Scientist: The target is a thioesterase from Mycobacterium ahvazicum: MNVVHYLDFGSDAADALVRRIGVDETYRAKRRLGLFTAEHHLRYYSELIKDDTVDVYARVLQRSAKVVHLMSFTVDRHRQRLSGTLEIVLVHVDLVRRRPEAIPADIAAGLDEHIGSSSRLGWVAPICGAMGVRP

The starting antibody Fv, with heavy (HC) and light (LC) chains each numbered sequentially, is: VH: QVQLVQSGAELKKPGSSVKVSCKASGYFDIQDKINWVKQAPGQGLEWIGRIFPVIGLAHYNQDFKDKATLTVDKSTNTAYMELSSLRSEDTAVYYCARSEETPFEDWGQGTLVTVSS VL: DIQMTQSPSTLSASVGDRVTITCKASENIRKYLSWYQQKPGKAPKLLIYGASTLQTGVPSRFSGSGSGTDFTLTISSLQPDDFATYYCGQHYLNPTTFGQGTKVEVK

Structure prediction before any mutation:
């Protein structure tokens, strides 16, 4: 499997998660706001076997007023092995002004709920250490 | 050979909860998984779920997704299973079992949870 | 969910007998099949994984065969230590599922 498929799997899972929180086509059309990818970091842990099925999961790691830090996990379904991780930084943007814009309270609450769920697992995500939200 | 040591037997009332621990003798690797298995008295084995301790990813049997919660404390190399809203049919021995390449390679000694009024 | 069906449920045998236990999956699980031994009051013990690979420390009288849907555990010459309950289990798909067990008891 080539690197483009890993990026597609990870990006699609992250997009699905933010859409479930409320950042979807209607959000863009009516509120004129969006999330744009600023950074990716892809890590490979094991090679996927040809024709194997993968499962992809996404989690919100943290956020600031304008930035969301996520990670997606690609897992080989039958072997139950971690194939790769995609670390993602998204910037919240005003589509009219084309500038970073604060995340609205409703979206922030949804993100914070996902952050709370992840932190209760008692684990530390395998982040690269060079990206994320800044103080 | 990884040793898994589970917490002791529990006697619980219906409606309460219980948290069973499973401590590993060594550090978890990123590919390690801890499975949880139920065995009701005189019955076979039923898979509850599995967690990747390092990345915190958990998978649940649909029959247990509203019953069991799997967590890990990486600093103590301990996996946990919490059972909520206990009922008499939750009375069983509960096992943790480690998988990496070889499925269910190492098993804990089991924890008897008894639910009685 | 993949159902695992073992036969027989109970088997009476004597020391020295050849014992055969079968396990059938409701759909193709390739070779993602393992066999476990459990004695009363003890945790299960892995005997065979990948349908036919013997786990380290398991006596060579145990063997496994099959792929797809039909699997067999064989004990070539039953020993006193082998009276126990045996389970098959698949890990091809979530949820992982087990056969209902086969109790091998003294004739």

Colleague: All structures and binding outcomes here are computed, and none has been measured.

Scientist: The first round makes HC F52Y and I55T. F52 rests against target Q80, and I55 against target F73, L82 and P126. Which way, if any, is binding predicted to move?

Colleague: Downward, so the parent sequence stands. Y52 adds hydrogen bonds to Q80, but T55 keeps only F73. Putting a small polar residue on that hydrophobic patch may cost more than the new bonds return.

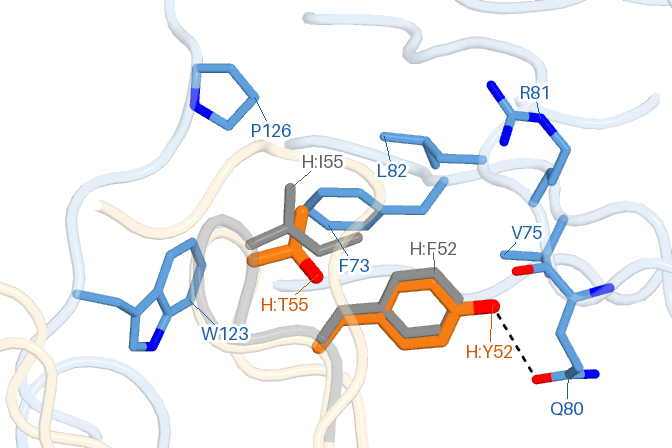
HC I55T and F52Y near target F73, Q80, L82 and P126, with old side chains gray, new ones orange and target residues blue. In every panel, a dashed line is a polar contact in that particular model; the text follows the consensus of the predictions, so the two can differ.

Scientist: Next come HC P53T and LC H91Q. P53 has no steady target contact, and H91 grazes target H78. Would these hurt the predicted grip?

Colleague: No, they improve it, and both enter the parent sequence. Neither gains a contact itself, but HC I30 now reaches target P126, HC F52 target R81, and HC I55 target W123. The effect may be indirect, perhaps through loop shape.

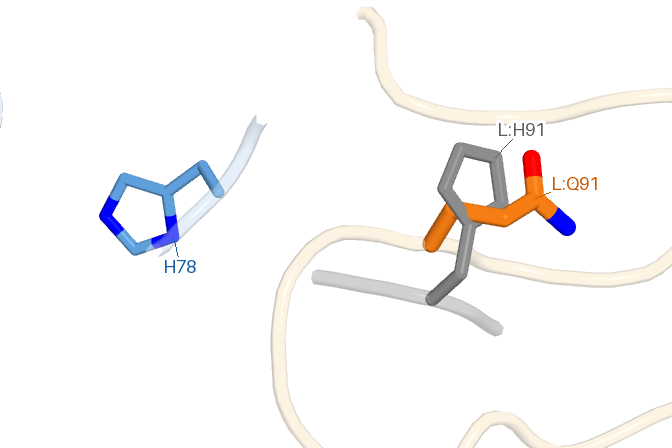
LC H91Q beside target H78.

Scientist: Take HC I55V with LC Y92T. I55 lies against target F73 and W123 and hydrogen-bonds through its backbone to target R59. Y92 both leans on target H78 and makes a backbone hydrogen bond to it. Is the change neutral?

Colleague: No, it's predicted to be very detrimental, and we discard it. V55 meets F73, L82 and P126, and T92 still touches H78, but both backbone bonds disappear, as does the salt bridge from HC E100 to target R81. The smaller side chains may seat these loops differently.

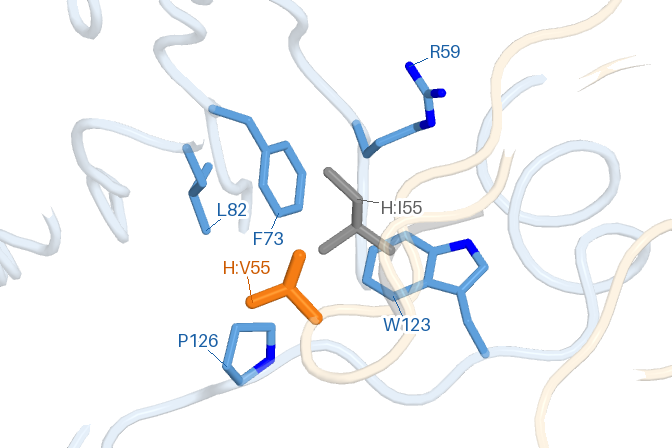
HC I55V among target R59, F73, L82, W123 and P126.

Scientist: What about HC Q31D and V54I? Q31 contacts target R81 and L82 and hydrogen-bonds to the L82 backbone, while V54 brushes target W123 and V124. Does complementarity improve?

Colleague: No, predicted binding worsens greatly, so neither is kept. D31 forms a salt bridge with R81 but gives up L82, and HC E100 loses its bonds to R81. I54 remains marginal. Aspartate lacks glutamine's reach and hydrogen-bond donor, which may outweigh the charge pairing.

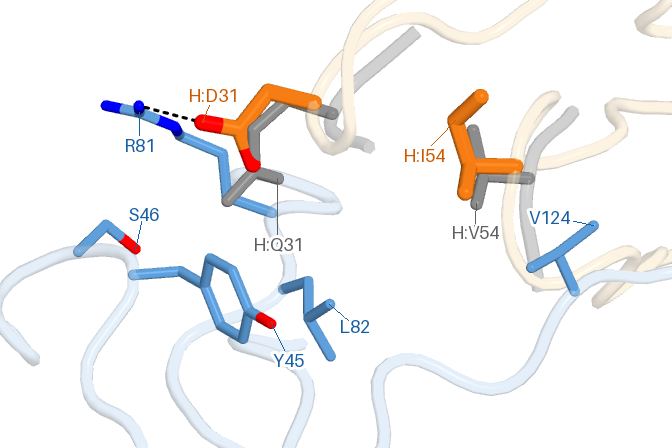
HC Q31D and V54I near target R81, L82 and V124.

Scientist: Are HC K33F and G56N favourable or unfavourable together? K33 lies along target Q80 and hydrogen-bonds to its backbone. G56 skims target R59, L121 and W123.

Colleague: Strongly unfavourable in the prediction, and the parent sequence stays. The variant finds no reliable binding position, so there are no contacts to interpret. Phenylalanine cannot donate lysine's hydrogen bond, but either mutation could be responsible.

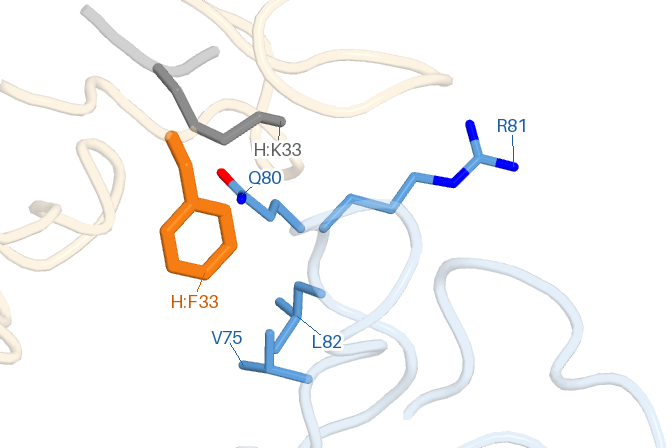
HC K33F near target V75, Q80, R81 and L82.

Scientist: Now LC Y32A and Y92F. Both tyrosines sit against target H78, and Y92 also has its backbone bond there. Where does predicted binding go?

Colleague: It stays about level, and we don't adopt them. A32 has no stable contact, while F92 preserves both the packing and the bond. That suggests the ring at 32 and the hydroxyl at 92 are dispensable.

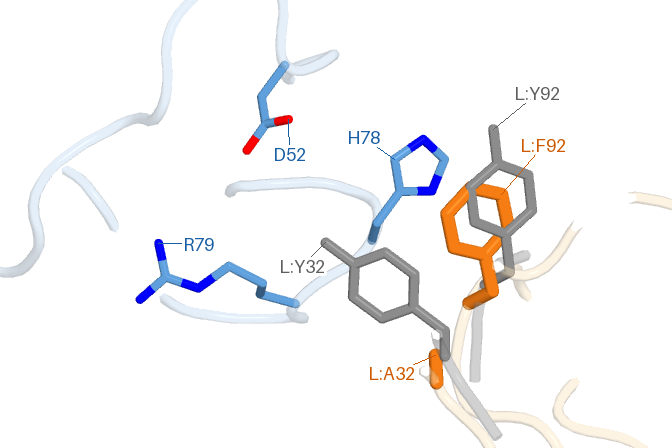
LC Y92F and Y32A near target D52, H78 and R79.

Scientist: HC I30 nestles against target Y45, L82 and P126, and LC L93 just reaches target R77 and H78. Would HC I30K with LC L93Q hurt the grip?

Colleague: Yes, binding is expected to weaken, so both are dropped. K30 retains only Y45, Q93 grazes only R77, and HC I55 loses target R59 and W123. A charged side chain probably suits the largely nonpolar surface facing position 30 poorly.

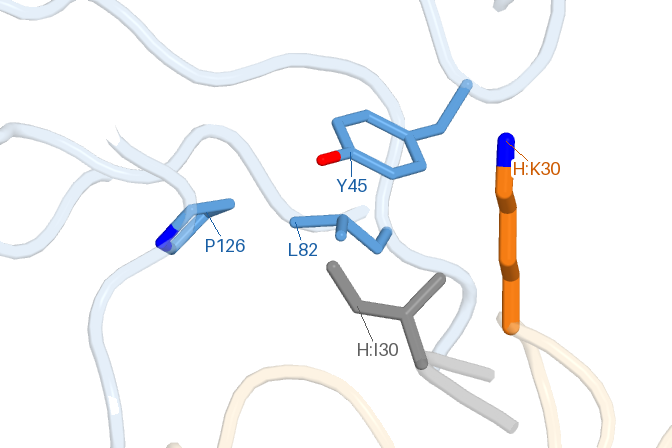
HC I30K beside target Y45, L82 and P126.

Scientist: Consider HC Q31F and F52W. Q31 holds target R81 and L82, including the backbone bond, and F52 covers target Q80 and R81. Is that a neutral change?

Colleague: No, it's modelled as severely detrimental and is set aside. No dependable arrangement of the complex emerges. Larger rings could crowd the target's Q80 to L82 strand, and F31 cannot make glutamine's bond, though without contacts that is conjecture.

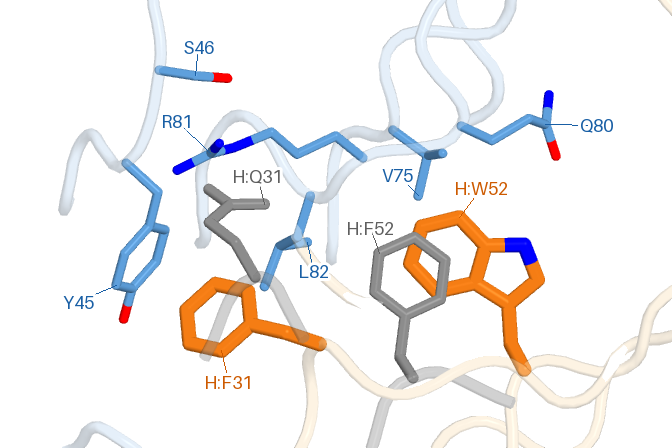
HC Q31F and F52W near target Q80, R81 and L82.

Scientist: This round pairs HC G56I with LC N94D. G56 has only glancing contact with target R59, L121 and W123, as N94 does with target Q80. Does the fit improve?

Colleague: Yes, predicted binding improves, and both join the parent sequence. I56 settles against L121 and W123 and makes a backbone hydrogen bond to R59, although HC I55 releases W123 and HC I30 releases target P126. D94 remains peripheral. Isoleucine plausibly covers hydrophobic surface that glycine leaves bare, but the mutations aren't tested separately.

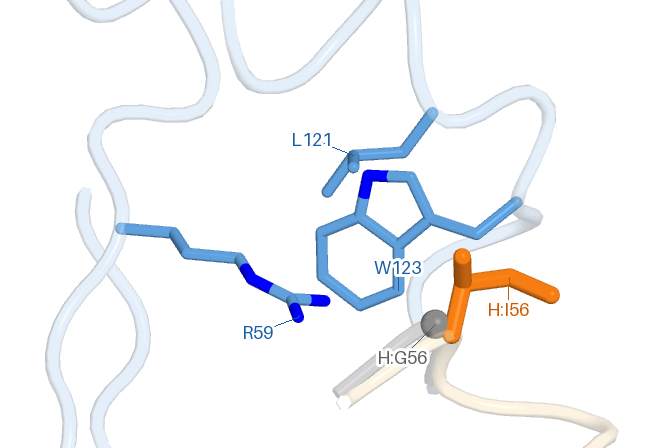
HC G56I beside target R59, L121 and W123.

Scientist: How do you rate HC I56M with LC Y32L? I56 has those contacts with target R59, L121 and W123, and Y32 now hydrogen-bonds to target D52 besides touching H78.

Colleague: The pair looks neutral in the prediction, so the parent sequence is unchanged. M56 spans target L121, G122 and W123 without the R59 bond, and L32 keeps only H78. LC R30 gains target D51, while HC Q31 and E100 lose target R81. Gains and losses may cancel.

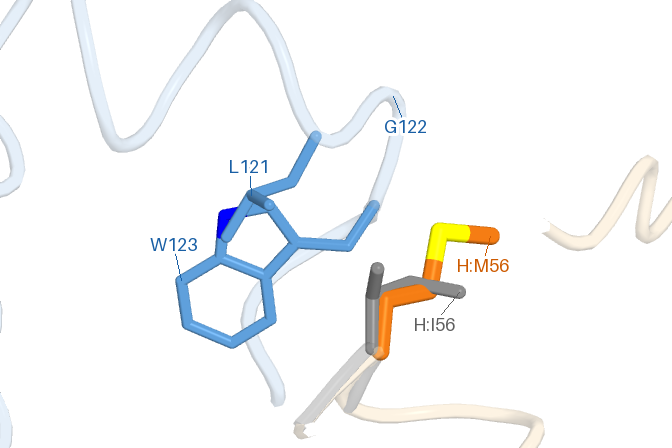
HC I56M against target L121, G122 and W123.

Scientist: Then HC I55R and LC D94F. I55 contacts target F73 and L82, with its backbone bonded to target R59, and D94 grazes target Q80. In what direction does binding move?

Colleague: Sharply downward by prediction, and neither carries forward. The complex cannot be placed with confidence. Arginine would bring positive charge to a hydrophobic patch near R59, a plausible mismatch, though F94 may contribute too.

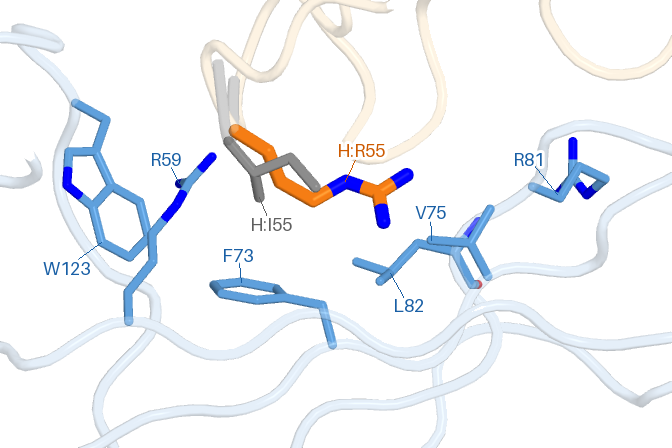
HC I55R laid onto the parent sequence's pose, near target R59, F73 and L82.

Scientist: Would HC I30F and V54L hurt the grip? I30 rests on target Y45 and L82, and V54 brushes target W123.

Colleague: No, predicted binding holds about steady, and we keep the parent sequence. F30 touches target Y45, V124 and P126 but leaves L82. L54 meets V124 and forms a backbone-to-backbone hydrogen bond with it, while HC E100 loses its salt bridge to target R81. This region seems to accept larger hydrophobic residues without a net benefit.

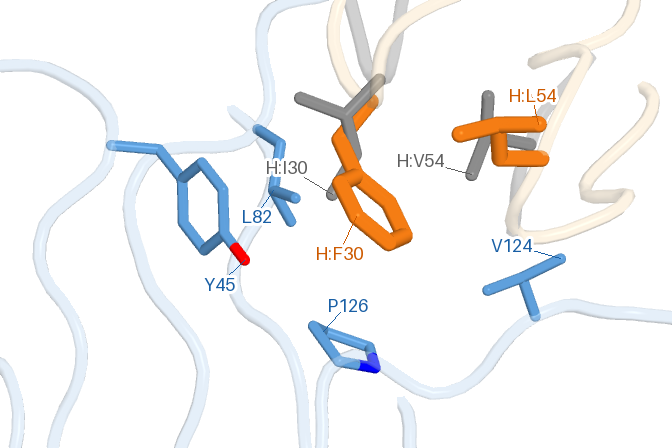
HC I30F and V54L among target Y45, L82, V124 and P126.

Scientist: Is HC I56G with LC Y32E neutral? I56 covers target L121 and W123 and bonds to target R59, while Y32 engages target D52 and H78.

Colleague: No, it's predicted to be detrimental, and it isn't retained. G56 keeps the R59 bond but loses the hydrophobic packing. E32 gives up D52 and H78 and only skims target R79. Both the uncovered patch and an acid placed near D52 could matter.

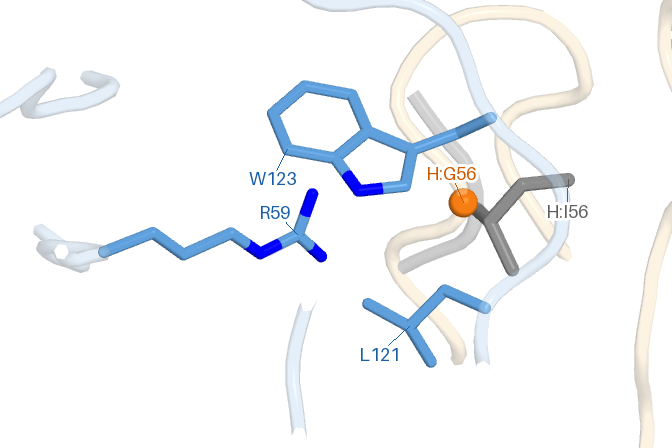
HC I56G near target R59, L121 and W123.

Scientist: Now HC A58V with LC Y32L. A58 makes no consistent target contact, and Y32 hydrogen-bonds to target D52 and leans on H78. Does complementarity improve?

Colleague: Yes, modelled binding improves, and both enter the parent sequence. V58 also stays off the target, and L32 keeps H78 without the D52 bond. LC R30 gains packing and a hydrogen bond with target D51, and HC I30 regains target P126, though some contacts with target V75 and R81 go. The D51 gain also accompanies Y32L in its neutral pairing with HC I56M, so the contacts don't fully explain the improvement.

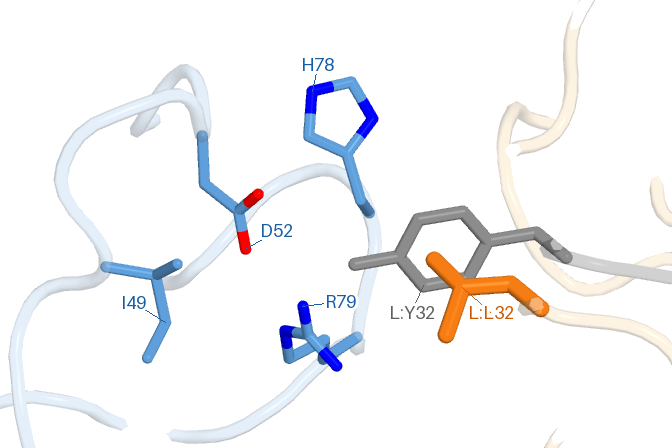
LC Y32L near target I49, D52, H78 and R79.

Scientist: Which design is best overall?

Colleague: That one, with HC P53T, G56I and A58V and LC Y32L, H91Q and N94D. Its interface is confidently modelled, and it is predicted to bind far better than the start: VH: QVQLVQSGAELKKPGSSVKVSCKASGYFDIQDKINWVKQAPGQGLEWIGRIFTVIILVHYNQDFKDKATLTVDKSTNTAYMELSSLRSEDTAVYYCARSEETPFEDWGQGTLVTVSS VL: DIQMTQSPSTLSASVGDRVTITCKASENIRKLLSWYQQKPGKAPKLLIYGASTLQTGVPSRFSGSGSGTDFTLTISSLQPDDFATYYCGQQYLDPTTFGQGTKVEVK

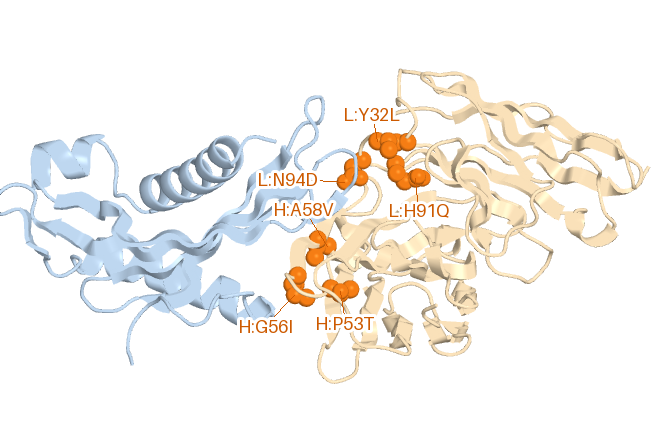
The final complex, with the target pale blue, the binder pale orange and side chains that differ from the start as orange spheres.

Scientist: So what does this target want from a binder?

Colleague: The predictions favor hydrophobic side chains at HC 30, facing target Y45, L82 and P126, at HC 55, facing target F73, and at HC 56, facing target L121 and W123. Isoleucine serves at each. They also favor keeping hydrogen-bond donors at HC Q31, K33 and R50 along target Q80 to L82, with HC F52 alongside. HC L57 and H59 hold target Y57, and salt bridges join HC E101 to target R81 and LC R30 to target D52. Around target H78, an aromatic ring suits LC 92, and leucine suffices at LC 32.

Variants fare worse in the predictions when they put charge at HC 30 or 55 or LC 32, shrink HC 55 or 56, or replace HC Q31 or K33. Since every round pairs mutations, these are tendencies, and a new hydrogen bond or salt bridge is no guarantee of better predicted binding.